Design review: a minibinder against a Pseudomonadota nitroreductase family protein

Target sequence: MNHPIRQLIESRVSANRYDPNRQISDENIAALVDQATRAPSAYNFQNWKFIAVRTPEAKARLKALSYGQQKIADASVAFIVCGTLAAHEHLQRALQPSVEAGIMAQSMADGWVAQATRAHADDPSLQRDEAIRSASLAAMTLILAAEGMGWATGAMGGIDFAGVAREFALAADEVPVLVVTVGHPLPGNWPQKPRKPVHEVIAYV

Starting binder, 79 residues: MDFDKFSPKAKELLLKIMYTMLEKGEEKFLERIEEALKEAEEAGLSSYEKRGIRFIPDIDGEDEDSLRDVAKFFIKKFS

In silico complex, binder last:
Amino acid sequence: MNHPIRQLIESRVSANRYDPNRQISDENIAALVDQATRAPSAYNFQNWKFIAVRTPEAKARLKALSYGQQKIADASVAFIVCGTLAAHEHLQRALQPSVEAGIMAQSMADGWVAQATRAHADDPSLQRDEAIRSASLAAMTLILAAEGMGWATGAMGGIDFAGVAREFALAADEVPVLVVTVGHPLPGNWPQKPRKPVHEVIAYV
Amino acid sequence: MDFDKFSPKAKELLLKIMYTMLEKGEEKFLERIEEALKEAEEAGLSSYEKRGIRFIPDIDGEDEDSLRDVAKFFIKKFS
């Protein structure tokens, strides 16, 4: 019998068919985000933001920005998953709970802030790479958490992200990375598609 | 991708692609996109417009029903 996490990884599909009459409570939406934020991030930047789109009006606006894909309206919630730029500017605050818990010396936290600042302050390409990386790790953590709680999910990249930034009033440093739909699946979703053989995607060094 | 910025010729090509999706399905839809790119080049359409036409199959590549939703959206918007 497979370990439960292996079962989720092996059974997960990108759902396109949701029951539009079933909701997910704000309490459970918050629980999903709590789990998503357990994802790793460089320096523990935690440079992510989630917009939970769940009202019919907000879903209609997001659906238009997905060029009319009905699954956004049918899902119980659609998350706009963002990464944030200039994460080094907020790192002191992000690390302070670790210092207060005695996990991390203040001098180590100060050193990490200095190191991250030196690497990121004048490198907008690195800032963007890290924003996308953090958001993608959090999004996959969200997907597995939702699947483990019995919901179906669908990750989407075919989005007018510039339009999302305007329509949902994203700050200049908030990069929308992908949309994750979460909901109650209906029959007729495709099975998980076959993957490339492992030998085509691995190199040993 | 902001399709409202498309010229009338580019919107005409877009609509042909979308009607092909609804009437003839995904295989013919992909063929129509290739034809539309040749027509866009011959008509001197902008790089933005050509990139937008190339983007259409990437909107959702997994589900023909989602592609039909997309086609209906553009037909309603531009016709």

The site comprised the target's stretch from A64 to K71, together with loop residues N16, R17, G157 to D160, W190 and K193. At the start, binder residues F3, F55, I59, V70, F73 and F74 gathered around target Y67, while binder D60 and E62 paired with target K71 and K193, respectively. All structures and outcomes here came from computation, and none was measured. Each round edited the baseline, meaning the best design up to that point.

1. Modeling suggested that, upon F73->Y in helix 4, the binder retained its affinity. F73 had rested against target A64, Y67 and G68. Tyrosine kept Y67 and G68 but lost A64, so preserving the aromatic ring appeared to be enough, with no evident benefit from the hydroxyl. The baseline was unchanged.

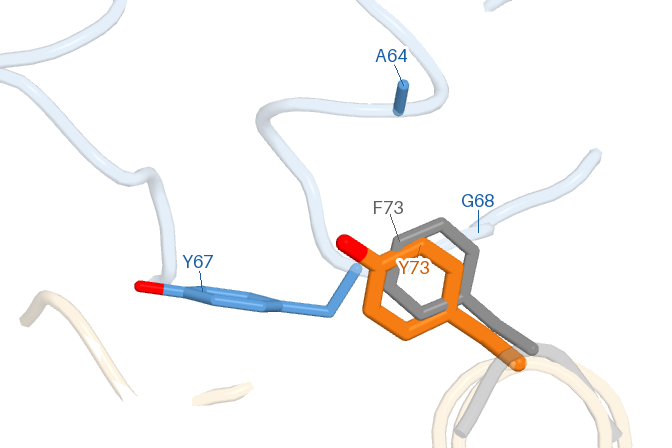
F73->Y beside target A64, Y67 and G68, with the old side chain in gray, the new one in orange and target residues in blue. Throughout, dashed lines are the polar contacts of just the one model drawn; only those that persist from model to model count as bonds in the text.

2. With D69->S in helix 4, the predicted result was a loss of binding. D69 had hydrogen-bonded to the backbone of target Q70, and the variant could not be placed reliably on the target. Serine, shorter and uncharged, may have been unable to make that bond. D69 stayed.

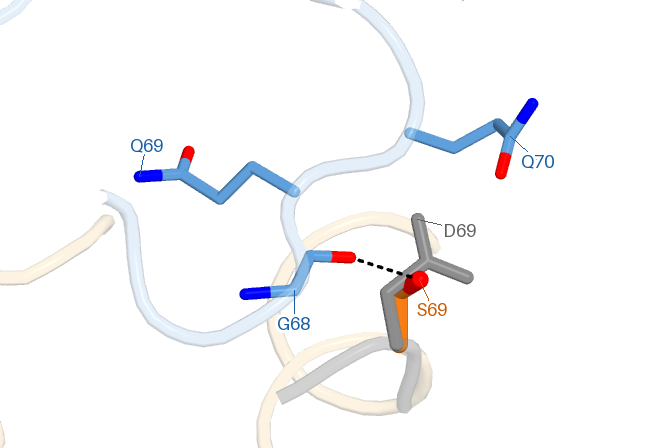
D69->S beside target G68, Q69 and Q70.

3. The binder was modified through F73->M, and its computed affinity fell sharply. No dependable binding arrangement emerged. Methionine is hydrophobic but flexible, and probably could not replace the flat face that phenylalanine laid against target Y67 and G68. The edit was dropped.

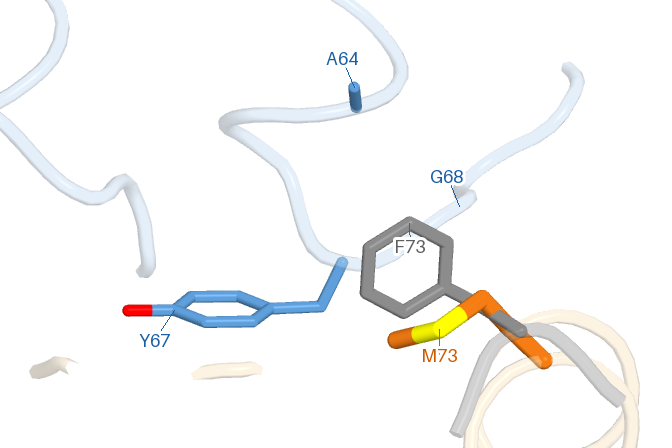
F73->M beside target A64, Y67 and G68.

4. Modeling indicated that, upon D60->N in helix 3, D63->M in the following loop and D69->S, the binder lost affinity. Its position on the target became uncertain. The edits removed the acids that had paired with target K71, leaned on N16 and bonded to the Q70 backbone. Since D69->S had caused a comparable loss alone, the other edits could not be judged. None was kept.

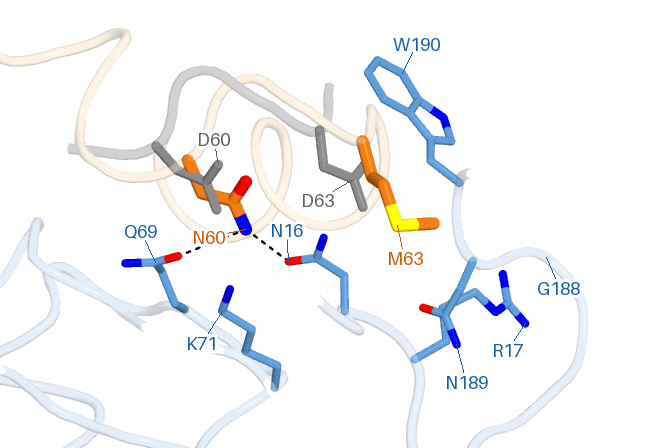
D63->M and D60->N, with target residues including N16, R17, Q69 and K71.

5. When the binder took on A43->L in helix 2, E62->D in the loop and K76->E in helix 4, the result was a predicted improvement in binding. Positions 43 and 76 had no lasting target contact before or after. D62, like the longer glutamate, lay against target K193 and formed a salt bridge with it. These contacts did not explain the gain, and no single edit could be credited. All three entered the baseline.

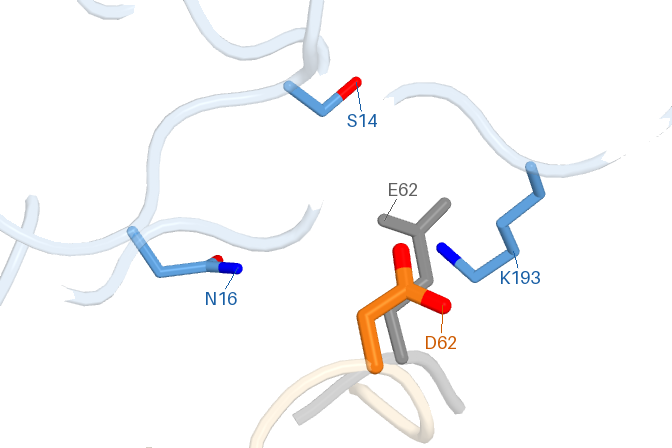
E62->D beside target S14, N16 and K193.

6. With D58->H and I59->L in helix 3 and S66->Y in helix 4, modelled affinity dropped steeply. The variant had no trustworthy placement. Binder D58 had grazed target G158, I59 had pressed on Y67, and binder S66 had lightly brushed N16, Q69 and K71. A bulky tyrosine may have crowded that space, or leucine may have fitted Y67 poorly, but the causes were not separated. The baseline stood.

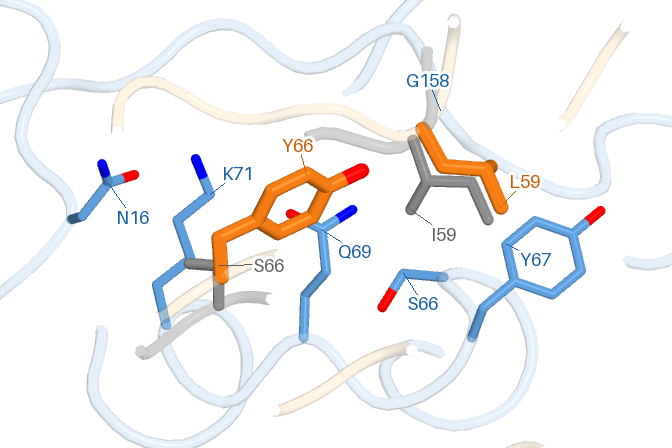
I59->L and S66->Y, with target residues including N16, Y67, Q69, K71 and G158.

7. Upon D58->S, D62->F and F73->T, the binder was predicted to lose affinity. S58 only skimmed target G158, as aspartate had. F62 gave up the salt bridge and scarcely reached target K193, while T73 held on to Y67 but lost A64 and G68. Binder S66 gained a hydrogen bond to target Q69, which apparently did not make up for the missing charge and ring. The edits were discarded.

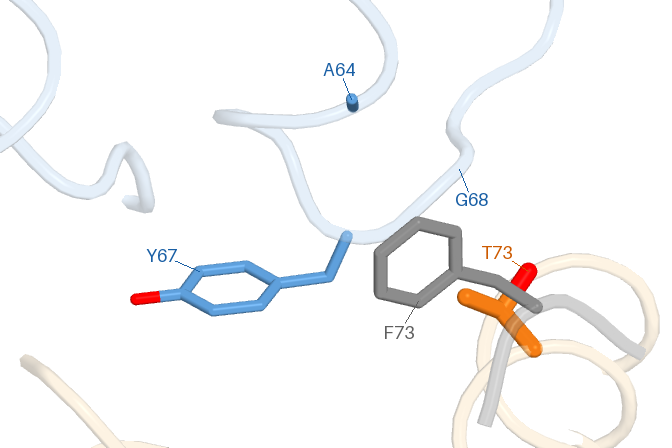
F73->T beside target A64, Y67 and G68.

8. Taking on M1->Q at the N-terminus, D62->R and D69->Y resulted in a large computed loss of binding. The model found no convincing way to seat the variant. M1 had bonded to target Y67 through a backbone interaction, which need not depend on its side chain. Likelier causes were arginine putting a positive charge near target K193 and tyrosine replacing the acid that had bonded to and rested on Q70. Nothing was carried forward.

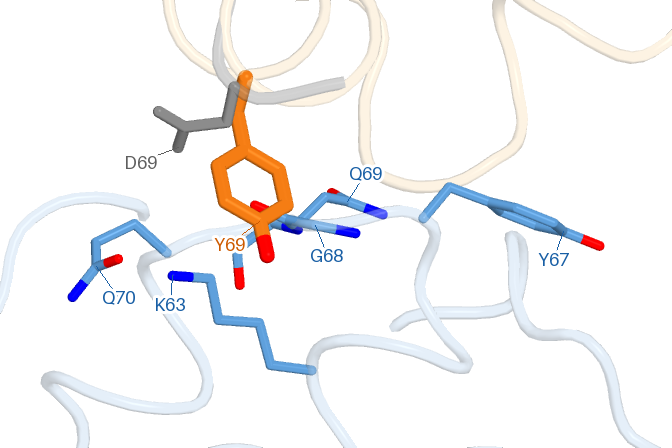
D69->Y, with the variant laid onto the earlier design's pose, near target K63, Y67, G68, Q69 and Q70.

9. The binder received S47->E in helix 3 together with F73->Y, and its predicted affinity held steady. Neither residue at position 47 engaged the target consistently. Y73 again covered target Y67 and G68 without A64, supporting the view that either ring served. The baseline remained that of round 5.

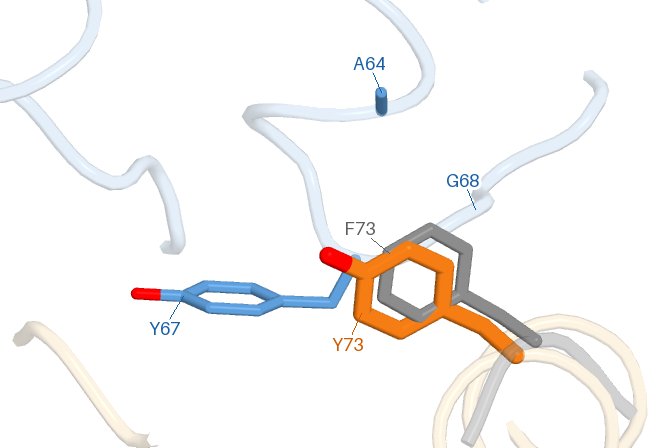
F73->Y beside target A64, Y67 and G68.

10. Modeling suggested that, upon F73->L, the binder lost much of its affinity. As with methionine, no reliable complex was obtained in place of the one where F73 met target A64, Y67 and G68. Hydrophobicity alone thus seemed insufficient. Glycine leaves its backbone exposed, and a flat ring probably lay against G68 better than a branched chain could. F73 stayed.

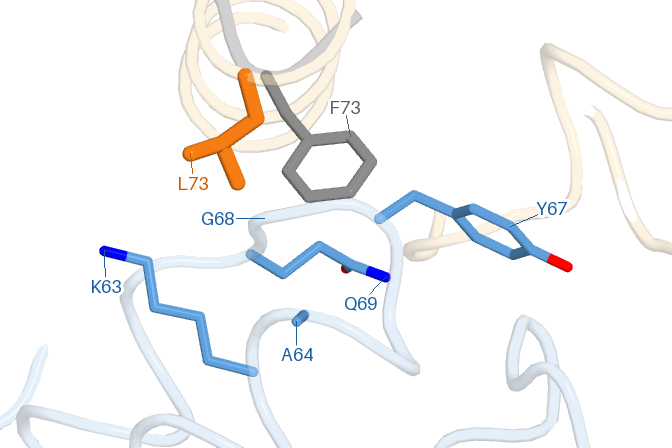
F73->L, with the variant laid onto the earlier design's pose, near target K63, A64, Y67, G68 and Q69.

11. With D58->Y, D60->V and F73->Y, the expected result was stronger binding. Y58 lay across target G157 and G158, where aspartate had only grazed G158, and Y73 behaved as before. V60 lost the salt bridge to target K71, but binder D63 took it over, and binder S66 now touched and hydrogen-bonded to target Q69. Covering the glycines with a ring was a plausible source of the gain, though it was not tested alone. This variant became the baseline.

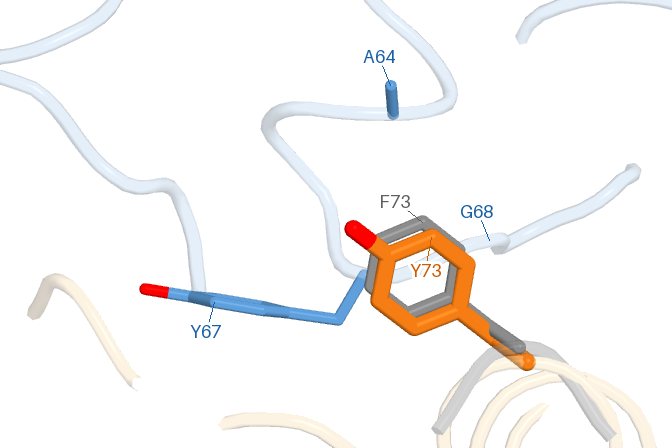
F73->Y beside target A64, Y67 and G68.

12. The binder was altered through K50->I in helix 3, and its computed affinity stayed about the same. Neither lysine nor isoleucine made a persistent target contact, consistent with a position away from the interface. The edit was not adopted.

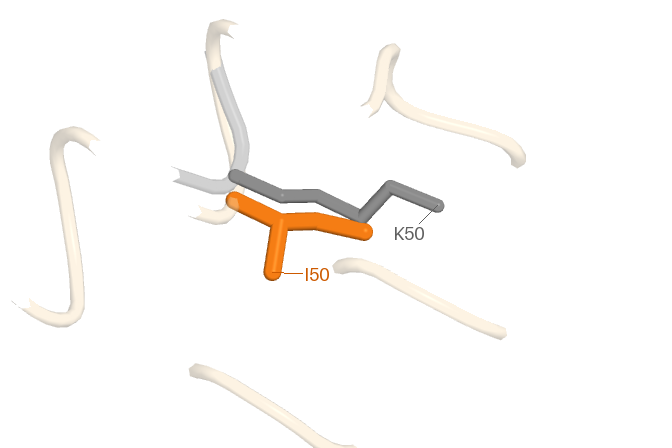
K50->I, with no target residue close enough to be drawn.

13. Modeling indicated that, upon E26->F in helix 2, the binder gained affinity. Position 26 stayed clear of the target, and the changes appeared elsewhere. Binder D62 gained a hydrogen bond to target N16, along with packing and a backbone hydrogen bond to W190, while binder V70 lost contact with target Q69. The effect was presumably indirect, perhaps a small shift in how the binder sat. F26 joined the baseline.

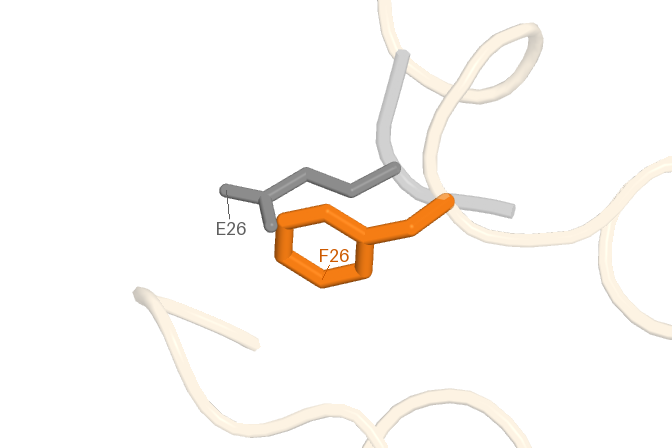
E26->F, with no target residue close enough to be drawn.

14. When the binder took on F55->Q in helix 3, the result was weaker predicted binding. F55 had spanned target Y67 and G158, whereas glutamine made no steady contact. The polar side chain probably left uncovered a surface that suited a large nonpolar ring. F55 was retained.

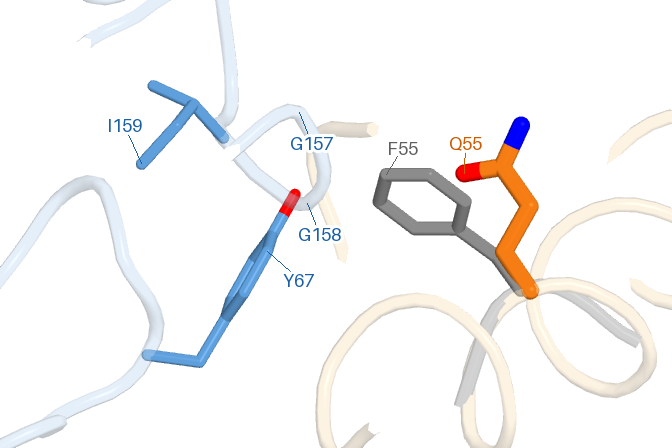
F55->Q beside target Y67, G157, G158 and I159.

15. With L30->Y in helix 2 and K50->I, modelled affinity rose. Neither position had a lasting target contact before or after, so the contacts offered no explanation. K50->I had been neutral in round 12, which pointed toward Y30, but that test preceded F26 and the edits might have acted together. Both went into the baseline.

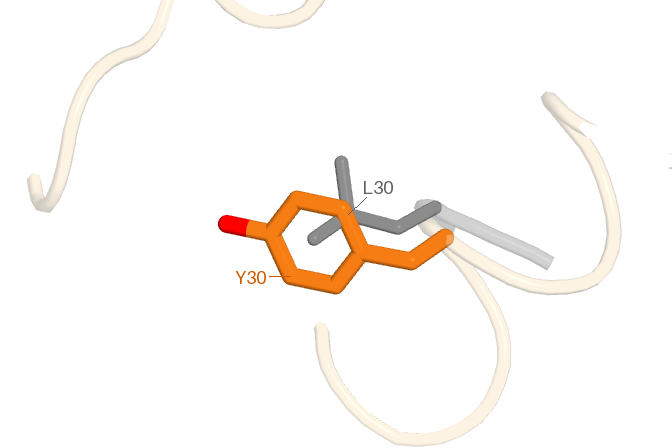
L30->Y, with no target residue close enough to be drawn.

16. Upon E35->K in helix 2, Y58->D and D62->W, the binder was predicted to lose a great deal of affinity. Position 35 remained off the interface. D58 lost target G157 and only brushed G158. W62 still lay against target W190 and K193, but without the hydrogen bonds to N16 and W190 or the salt bridge to K193. Binder D63 also lost its pairing with target K71, while I59 gained a backbone hydrogen bond to target Q69. Packing at position 62 apparently could not replace the polar contacts, although losing Y58 may have mattered as much. The edits were dropped.

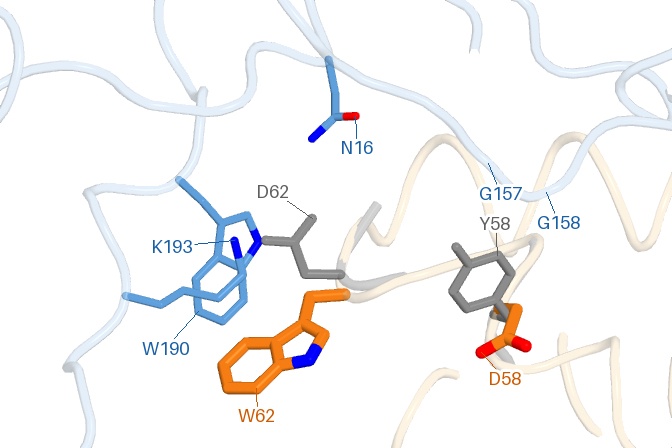
D62->W and Y58->D beside target N16, G157, G158, W190 and K193.

The best design overall was that of round 15, carrying E26->F, L30->Y, A43->L, K50->I, D58->Y, D60->V, E62->D, F73->Y and K76->E. It was predicted to bind far better than the starting design, with a confidently modelled interface.

Final binder: MDFDKFSPKAKELLLKIMYTMLEKGFEKFYERIEEALKEAEELGLSSYEIRGIRFIPYIVGDDEDSLRDVAKYFIEKFS

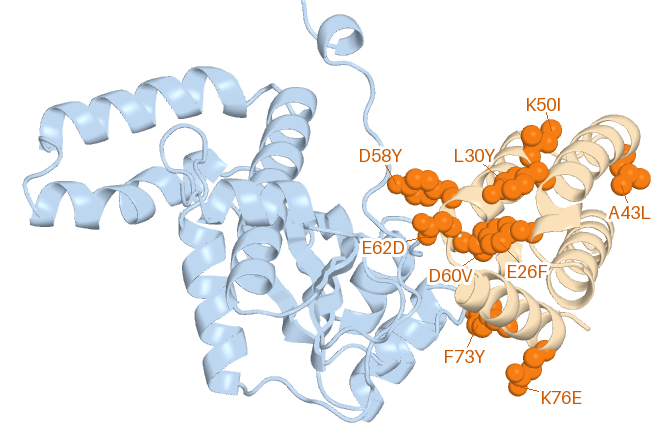
The whole final complex, with the target in pale blue, the binder in pale orange and side chains that differ from the start as orange spheres.

The predictions favored a nonpolar cluster around target Y67, supplied by binder F3, F55, I59, V70, Y73 and F74. Position 73 did best with phenylalanine or tyrosine, and position 55 preferred phenylalanine to glutamine. Tyrosine at 58, covering target G157 and G158, was present in the leading designs.

Around that cluster, the predictions favored acidic and small polar side chains. Binder D62 met target K193, N16 and W190, D63 paired with K71, and D65 paired with R17. Binder S66 hydrogen-bonded to target Q69, and D69 to the Q70 backbone. The acid at 60 appeared dispensable once D63 reached K71. Edits away from the interface, notably E26->F, could also help, for reasons that remained unclear.

The clearest things to avoid, each predicted to weaken binding on its own, were methionine or leucine at 73, glutamine at 55 and serine at 69. Aromatic or basic residues at 62, and tyrosine at 66 or 69, were also suspect, though they appeared only in combined edits that lowered computed affinity.